Client: A methionine sits on one of the helices of this site, with small and greasy side chains around it and charged ones farther out. What protein is it in?

Consultant: A TetR family transcriptional regulator from Chloroflexota, possibly just one domain of it. Every structure here is computed, and every verdict on binding comes from a prediction of the interface, with nothing measured.

Client: These are the sequences.

Target: MGKRRWLNCELVIGRAMVMADAAGSATAVSLTALAESLDVRALSLYNHVASLEDLQHGMAVAGVRLLLDELRVAAVGLVARPSLEAMAHAYGHFAHNHPGIYPLTVRAPEPDDAELGMLAQELV

Starting nanobody: QVQLVESGGGLVQAEGSLRLSCLVSGDIDYALAIGWYRQAPGKQREFVARIYVVTKIDYADSVRGRFTISKDNSKKTLYLQMGSLQPEDTAVYYCRLLSLSGYWGQGTQVTVSS

This is the structural model for those sequences.
């Protein structure tokens, strides 16, 4: 009697990130637990992620994007030292408030050149 | 897919109170947090208050003790109760959903007169 749910990458990756932060660790997220959380069969998840490693990579990339957005919001309208100071505070708040996701953002992923270029450009 | 609609702004006297609402439409099971930001004329948009999915609440130092954030999941509504309002609280207040796609509302004006 589970309810029908439409899956997409944002729902799958985003839910996993919610679970990681709720547990305080990404290691609490398994494909079985994620499927239960979404009220779907584990087989349905394979349409969106190939493996647990693929899920963790997606979470890491998404986590970096969220961190960059928080830094960007903090620095809006600021330049030079005030901008760096605002971003440093936002970084600390992100690390504190995202205990499951934050460790993934400090791991060295193996992104392609385009993905790495996009991330590097967003940091300046 | 997700929409955020703020309401409840207006003109209020200093030391007064005001309650802002943010009506959320769409599926937000993947959202990490929801909260409020504000932008005064000529100033940077700044953080005000946020509720994380793990029920942790965070406030900017400038509003701590005066503002209270809350939500009603049955009404899909986020609230900001603002008390002891001062002229420097004058701004457009925005609702924001922290998720992969990121969503902002259109904002509601709050004006505090002396």
């Amino acid at each position: 009697m589970g309810k029908r749910r439409w899956l997409n990458c944002e729902l799958v990756i985003g839910r996993a990130m919610v679970m990681a932060d709720a547990a305080g660790s990404a290691t609490a997220v398994s494909l079985t637990a994620l499927a239960e959380s979404l009220d779907v069969r584990a087989l349905s998840l394979y349409n969106h992620v190939a493996s647990l490693e693929d899920l963790q990579h997606g979470m890491a990339v998404a986590g970096v994007r969220l961190l960059l957005d928080e830094l960007r919001v903090a620095a809006v309208g600021l330049v030079a030292r005030p901008s760096l100071e605002a971003m440093a505070h936002a970084y600390g708040h992100f690390a504190h408030n995202h205990p499951g996701i934050y460790p993934l953002t400090v791991r060295a992923p193996e992104p392609d050149d385009a993905e790495l270029g996009m991330l590097a450009q967003e940091l300046v | 897919q997700v929409q955020l609609v703020e309401s409840g702004g207006g003109l209020v006297q200093a030391e007064g109170s005001l309650r802002l609402s943010c009506l959320v439409s769409g599926d937000i099971d993947y959202a990490l947090a929801i909260g409020w930001y504000r932008q005064a004329p000529g100033k940077q948009r700044e953080f005000v208050a946020r509720i994380y999915v793990v029920t942790k609440i965070d406030y900017a130092d400038s509003v701590r003790g005066r503002f209270t954030i809350s939500k009603d999941n049955s009404k899909k509504t986020l609230y900001l109760q603002m008390g002891s309002l001062q002229p420097e609280d004058t701004a457009v207040y925005y609702c924001r959903l922290l998720s992969l796609s990121g969503y902002w509302g259109q904002g509601t004006q709050v004006t505090v007169s002396s």

Consultant: The methionine is the target's Met17. Numbering runs sequentially along each chain, without an antibody scheme. Swaps are always in the nanobody, and each design is compared with the reference, the best so far.

Client: What do Asp29Asn in CDR1 and Val54Tyr in CDR2 do together?

Consultant: Computed binding stays level, so the start remains the reference. Asn29 gives up a salt bridge to the target's Arg5 and a backbone hydrogen bond to its Arg15. Tyr54 keeps valine's contact with the target's Asp21, adds Ala22 and hydrogen-bonds to the Asn97 backbone. Gain and loss may cancel.

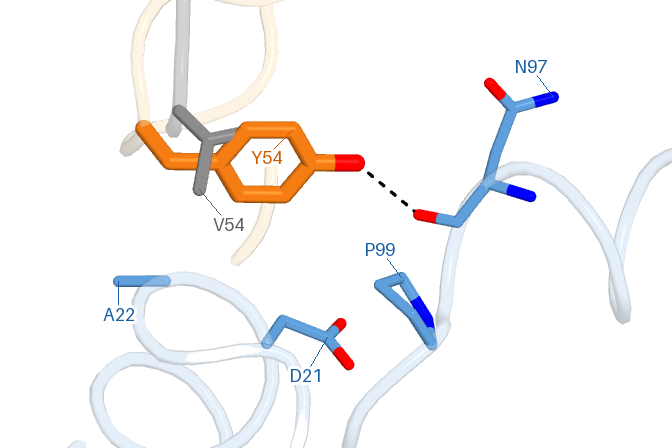
Val54Tyr near the target's Asp21, Ala22 and Asn97, with the old side chain gray, the new one orange and target residues blue. Only one of the repeated predictions is pictured each time, with dashes for its possible hydrogen bonds; only those that persist from model to model count as bonds in the text.

Client: And Leu98Asn, in CDR3?

Consultant: The prediction is about even, and the reference stands. Leucine rests against the target's Leu66, whereas polar asparagine only grazes Glu70. That hydrophobic contact seems dispensable here.

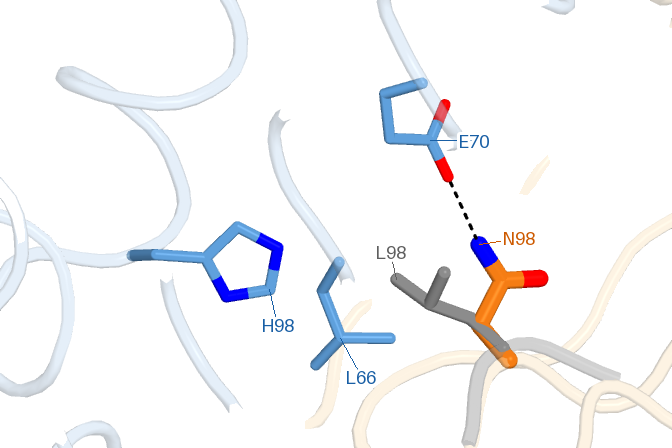
Leu98Asn beside the target's Leu66 and Glu70.

Client: What about Ser99Asp with Leu100Lys, both in CDR3?

Consultant: Computed binding goes down sharply, and the pair is dropped. Ser99 only brushes the target's Leu66, but Leu100 nestles among its Glu10, Ile13, Met17 and Ala62. The variant has no reliable placement. Burying a charge in that largely hydrophobic patch is a plausible cause, though either swap could contribute.

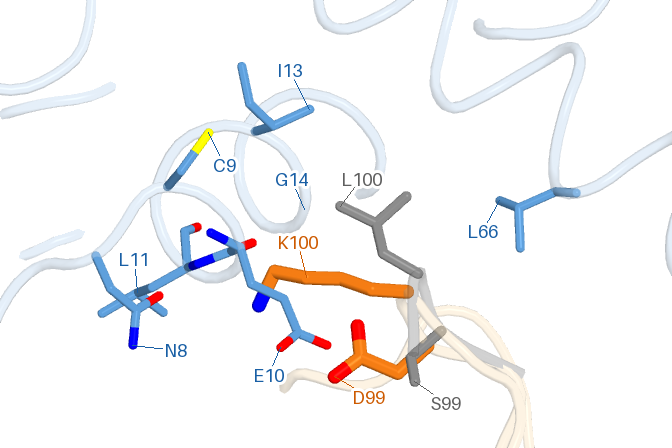
Leu100Lys and Ser99Asp laid onto the earlier pose, near the target's Glu10, Ile13 and Leu66.

Client: Leu32Ala in CDR1, with Asp58Glu in CDR2?

Consultant: This design comes out far behind in the prediction and is set aside. Leu32 covers the target's Met17, Val18 and Ile101, while Asp58 hardly reaches its His93. No dependable complex emerges. I suspect alanine is too short to cover that surface, but it isn't tested alone.

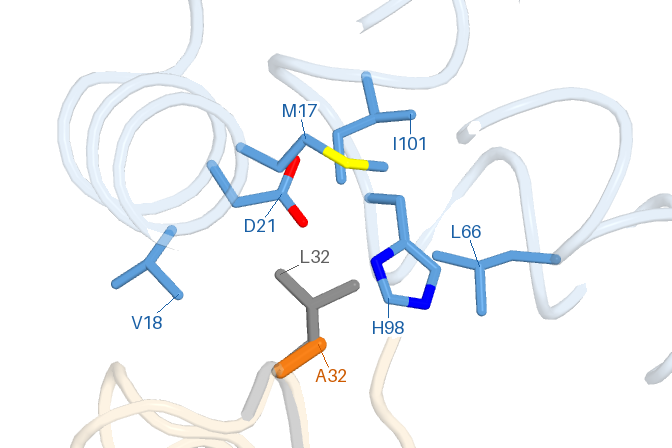
Leu32Ala laid onto the earlier pose, facing the target's Met17, Val18 and Ile101.

Client: How does Arg50Ile, in CDR2, fare?

Consultant: The modelled interaction gets stronger, making this the reference. Arginine's salt bridge to the target's Glu70 disappears, and isoleucine finds no lasting partner. Elsewhere, the binder's Tyr52 gains a hydrogen bond to the target's His93 and Leu98 settles against Glu70, while Ser101 loses its hydrogen bond to Glu10. These mixed shifts don't clearly explain the gain.

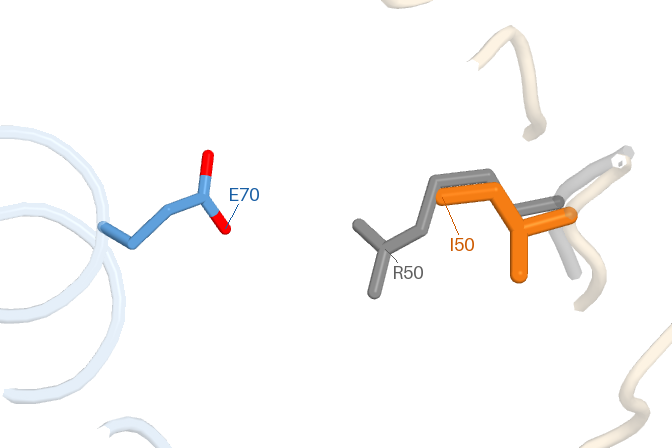
Arg50Ile with the target's Glu70.

Client: Next, Asp29Arg in CDR1 and Gly102Ala in CDR3?

Consultant: Computed binding holds steady, and neither is kept. Position 29 trades a backbone hydrogen bond to the target's Arg15 for a positive charge close to it, at surprisingly little apparent cost. Ala102, like glycine, only skims the target's Leu66 and Asp69.

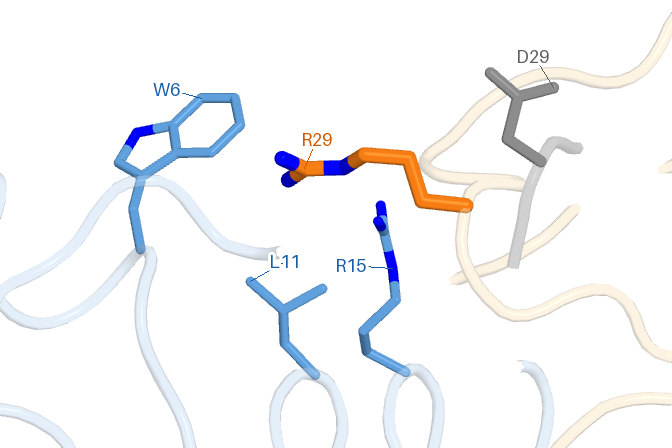
Asp29Arg near the target's Trp6, Leu11 and Arg15.

Client: What happens with Leu100Ile in CDR3?

Consultant: It comes out ahead in the prediction and becomes the reference. Both side chains touch the target's Glu10 and Ile13, but isoleucine reaches Ala62 in place of Gly14. The binder's Asp29 also gains a salt bridge to Arg15. Branching nearer the backbone may suit this patch.

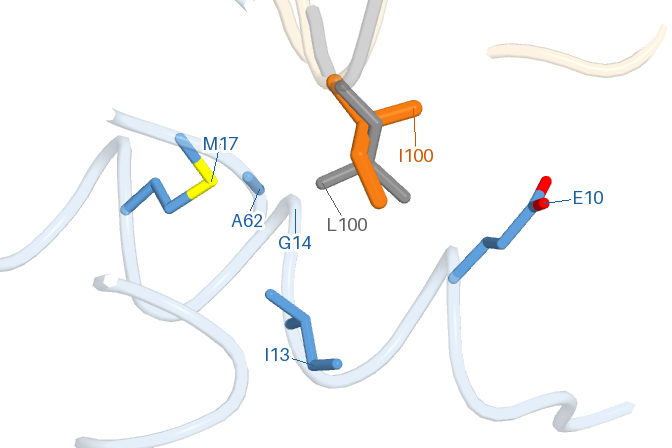
Leu100Ile among the target's Glu10, Ile13, Gly14 and Ala62.

Client: Leu32Phe in CDR1, together with Val54Pro in CDR2?

Consultant: The modelled interaction gets much weaker, so both are discarded. In the reference, Leu32 lies on the target's Met17, Val18 and Ile101, and Val54 on its Pro99. The variant's position is uncertain. Phenylalanine might crowd the surface, or proline might distort the loop.

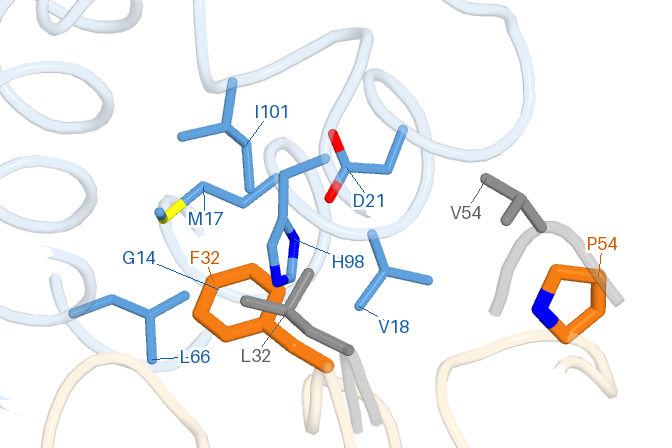
Leu32Phe and Val54Pro, with the target's Met17, Val18 and Ile101.

Client: And Tyr30Leu in CDR1 with Ser101Trp in CDR3?

Consultant: Computed binding goes up, and both enter the reference. Leu30 keeps tyrosine's contact with the target's Leu11 and exchanges Gly14 for Arg15. Where serine merely grazes the target's Leu66, Trp101 hydrogen-bonds to Glu10 and lies against Arg65, a good partner for an aromatic ring. The binder's Ile100 adds a backbone hydrogen bond to Arg65. Neither swap can take sole credit.

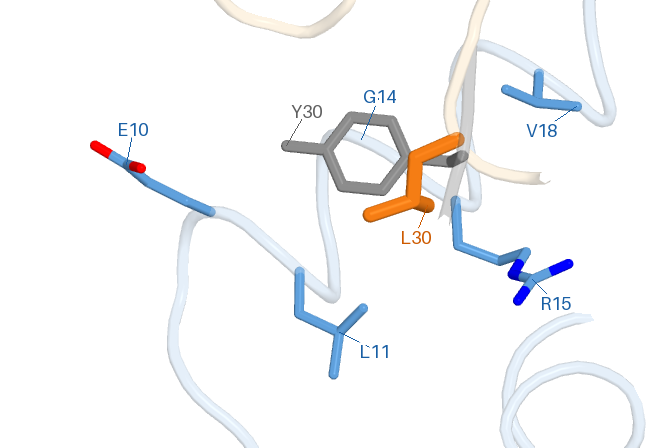
Tyr30Leu beside the target's Leu11, Gly14 and Arg15.

Client: What of Tyr52Asp in CDR2 and Arg96Gln in CDR3?

Consultant: Computed binding goes down steeply, leaving the reference as it is. Tyr52 leans on the target's Asn97, and Arg96 forms salt bridges with its Asp69 and Glu70. The variant cannot be placed with confidence. Neutral glutamine can't supply that charge pairing, and aspartate offers less packing surface, so both are suspects.

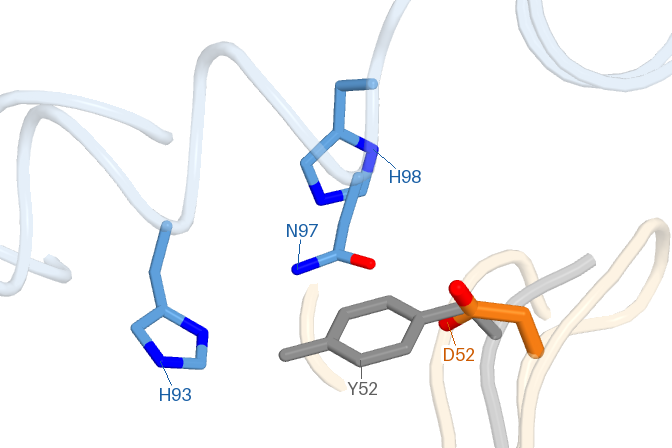
Tyr52Asp laid onto the earlier pose, near the target's His93, Asn97 and His98.

Client: Leu30Val in CDR1 plus Ile100Val in CDR3?

Consultant: The modelled interaction is essentially unchanged, and so is the reference. Val30 stays on the target's Leu11, touching Gly14 instead of Arg15. Val100 retains isoleucine's contacts, including the backbone hydrogen bond. Smaller branched side chains seem adequate at both positions.

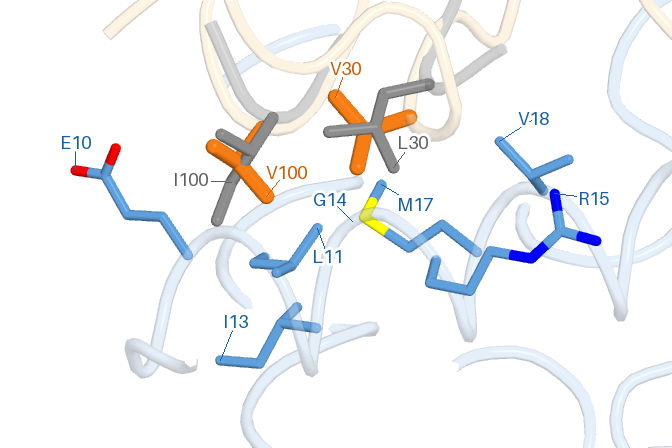
Ile100Val and Leu30Val along the target's Glu10, Leu11, Ile13 and Gly14.

Client: How about Tyr52Arg in CDR2 with Ile100Leu in CDR3?

Consultant: They tie with the reference in the prediction and aren't adopted. Arg52 rests on the target's Asn97 as tyrosine does. Leu100 shifts from the target's Ala62 back to Gly14, and the binder's Trp101 loses its hydrogen bond to Glu10. Isoleucine's earlier advantage may depend on context, or Arg52 may compensate.

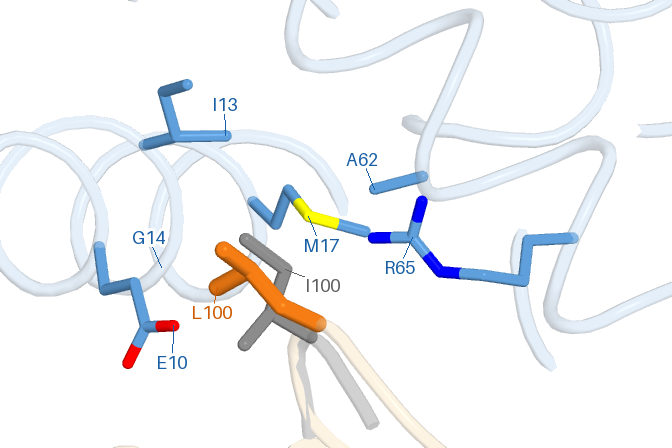
Ile100Leu among the target's Glu10, Ile13, Gly14 and Ala62.

Client: Then Ile50Arg and Tyr52Leu, both in CDR2?

Consultant: The modelled interaction gets stronger, and this is now the reference. Restored Arg50 just brushes the target's Asn97, without its old salt bridge, and Leu52 takes over tyrosine's contact with Asn97. The binder's Val53 newly meets the target's Val18, Leu30 meets Gly14, and framework Gln44 meets Leu78. The smaller leucine may let the nanobody seat more closely, though the swaps aren't separated.

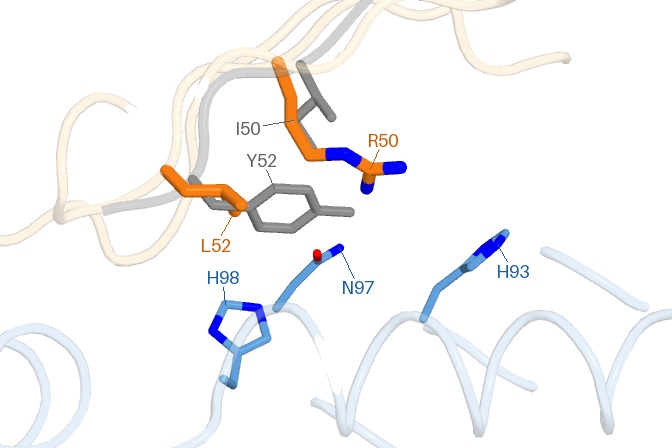
Tyr52Leu and Ile50Arg near the target's His93, Asn97 and His98.

Client: What does Ser99Gly do in CDR3?

Consultant: Computed binding barely moves, so serine stays. It only skims the target's Met17 and Leu66, and glycine still skims Leu66. The binder's Leu30 slips off Gly14, but the serine side chain appears to add little.

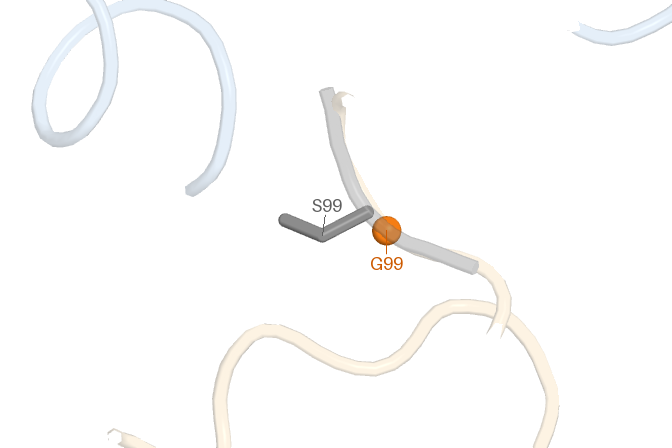
A close-up of Ser99Gly in the binder.

Client: And Tyr103Lys, also in CDR3?

Consultant: That one comes out behind in the prediction and isn't kept. Tyrosine lightly touches the target's Glu10, while lysine makes no steady contact despite its complementary charge. The binder's Trp101 even gains packing on Glu10, so the contacts don't account for the loss. Perhaps the ring supports the loop.

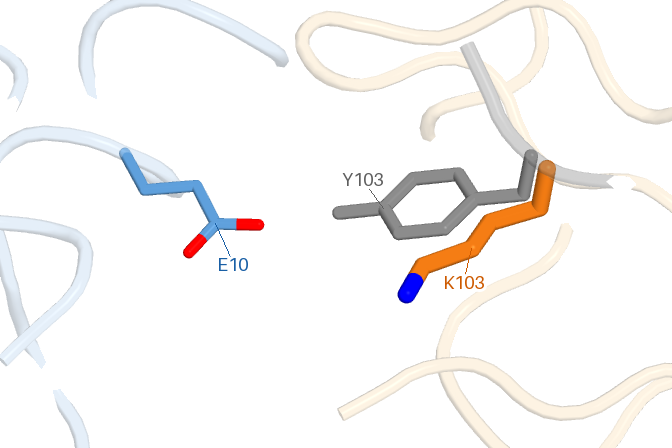
Tyr103Lys with the target's Glu10.

Client: Leu52Ser in CDR2, with Ser99Met in CDR3?

Consultant: Computed binding goes down, and the reference holds. Ser52 still touches the target's Asn97, and Met99 only grazes its Leu66. The binder's Arg50 gains a hydrogen bond to His93 and Val54 reaches Pro99, but Val53 leaves Val18 and Leu30 leaves Gly14. The nanobody may sit less snugly on that helix, through either swap.

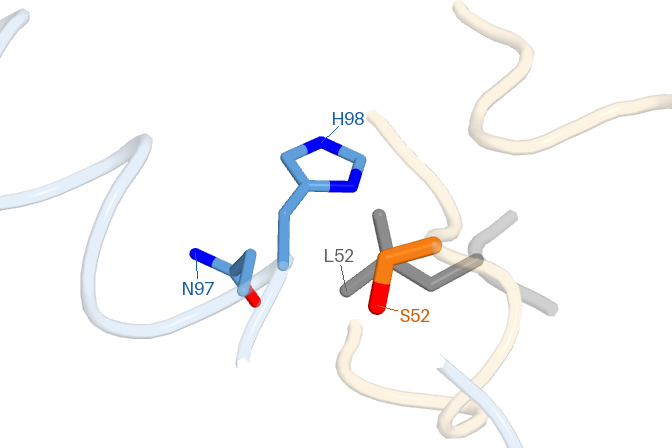
Leu52Ser beside the target's Asn97 and His98.

Client: What about Lys56Leu in CDR2 and Arg96Asp in CDR3?

Consultant: The modelled interaction becomes far weaker, and neither is carried forward. In the reference, Lys56 hydrogen-bonds to the target's His96, and Arg96 pairs with its Asp69 and Glu70. No trustworthy arrangement emerges for the variant. Leucine's side chain cannot hydrogen-bond, and aspartate would probably be repelled by those acids.

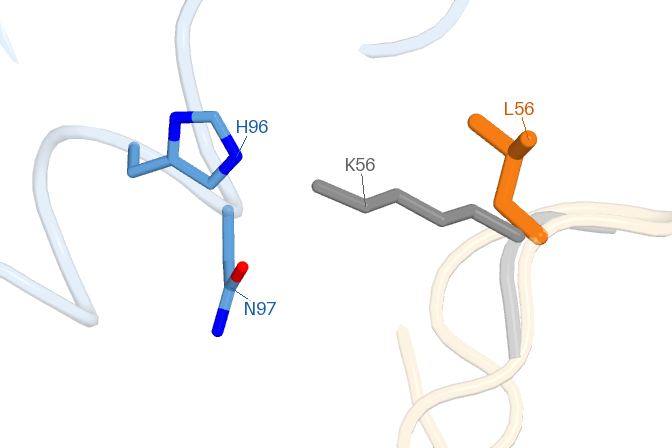
Lys56Leu laid onto the earlier pose, near the target's His96 and Asn97.

Client: And Asp29Leu in CDR1 with Arg96Lys in CDR3?

Consultant: The design falls far behind in the prediction and is dropped. Asp29 by now hardly touches the target's Val18, while Arg96 bridges its Asp69 and Glu70. Again the variant has no convincing placement. Since position 29 tolerates other swaps, I suspect lysine, which keeps the charge but lacks arginine's reach and broad hydrogen-bonding head. Leu29 isn't ruled out.

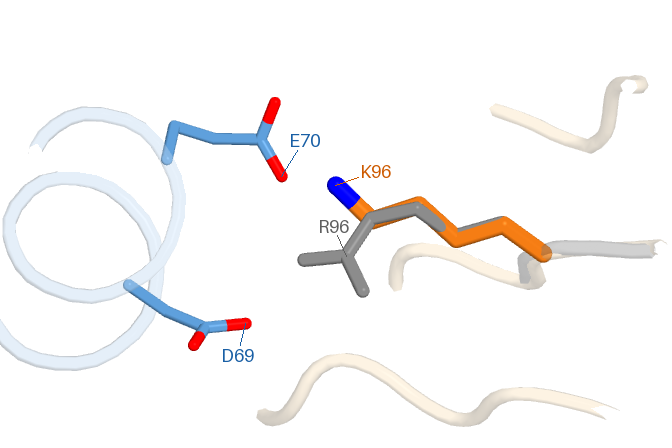
Arg96Lys laid onto the earlier pose, facing the target's Asp69 and Glu70.

Client: Which design is best overall?

Consultant: The one from Ile50Arg and Tyr52Leu. It comes out far ahead of the start in the prediction, with a confidently modelled interface. Its net swaps are Tyr30Leu, Tyr52Leu, Leu100Ile and Ser101Trp.

Its sequence: QVQLVESGGGLVQAEGSLRLSCLVSGDIDLALAIGWYRQAPGKQREFVARILVVTKIDYADSVRGRFTISKDNSKKTLYLQMGSLQPEDTAVYYCRLLSIWGYWGQGTQVTVSS

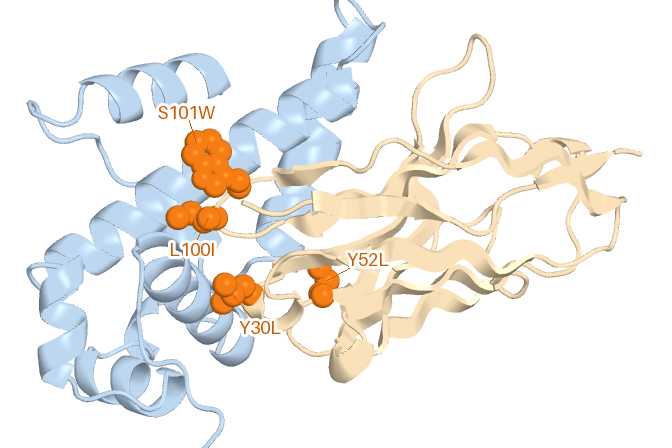
The final complex, with the target pale blue, the binder pale orange and side chains that differ from the start as orange spheres.

Client: So what does this target want from a binder?

Consultant: The predictions favor medium-sized hydrophobic side chains along the helix bearing Met17. That means the binder's Leu32 over Met17 and Val18, Val53 by Val18 and Ala22, leucine or valine at 30 against Leu11, and isoleucine or valine at 100 against Ile13 and Ala62. They also favor the binder's Arg96 facing the target's Asp69 and Glu70, Trp101 against Arg65, Leu52 on Asn97, and Lys56 hydrogen-bonded to His96. Binder positions 29 and 98 look more forgiving.

The predictions argue against lysine at 103 and, less directly, against replacing Arg96, resizing Leu32, putting charge at 99 and 100, or using small polar residues at 52. Those latter warnings all rest on paired swaps, so the individual blame remains an inference.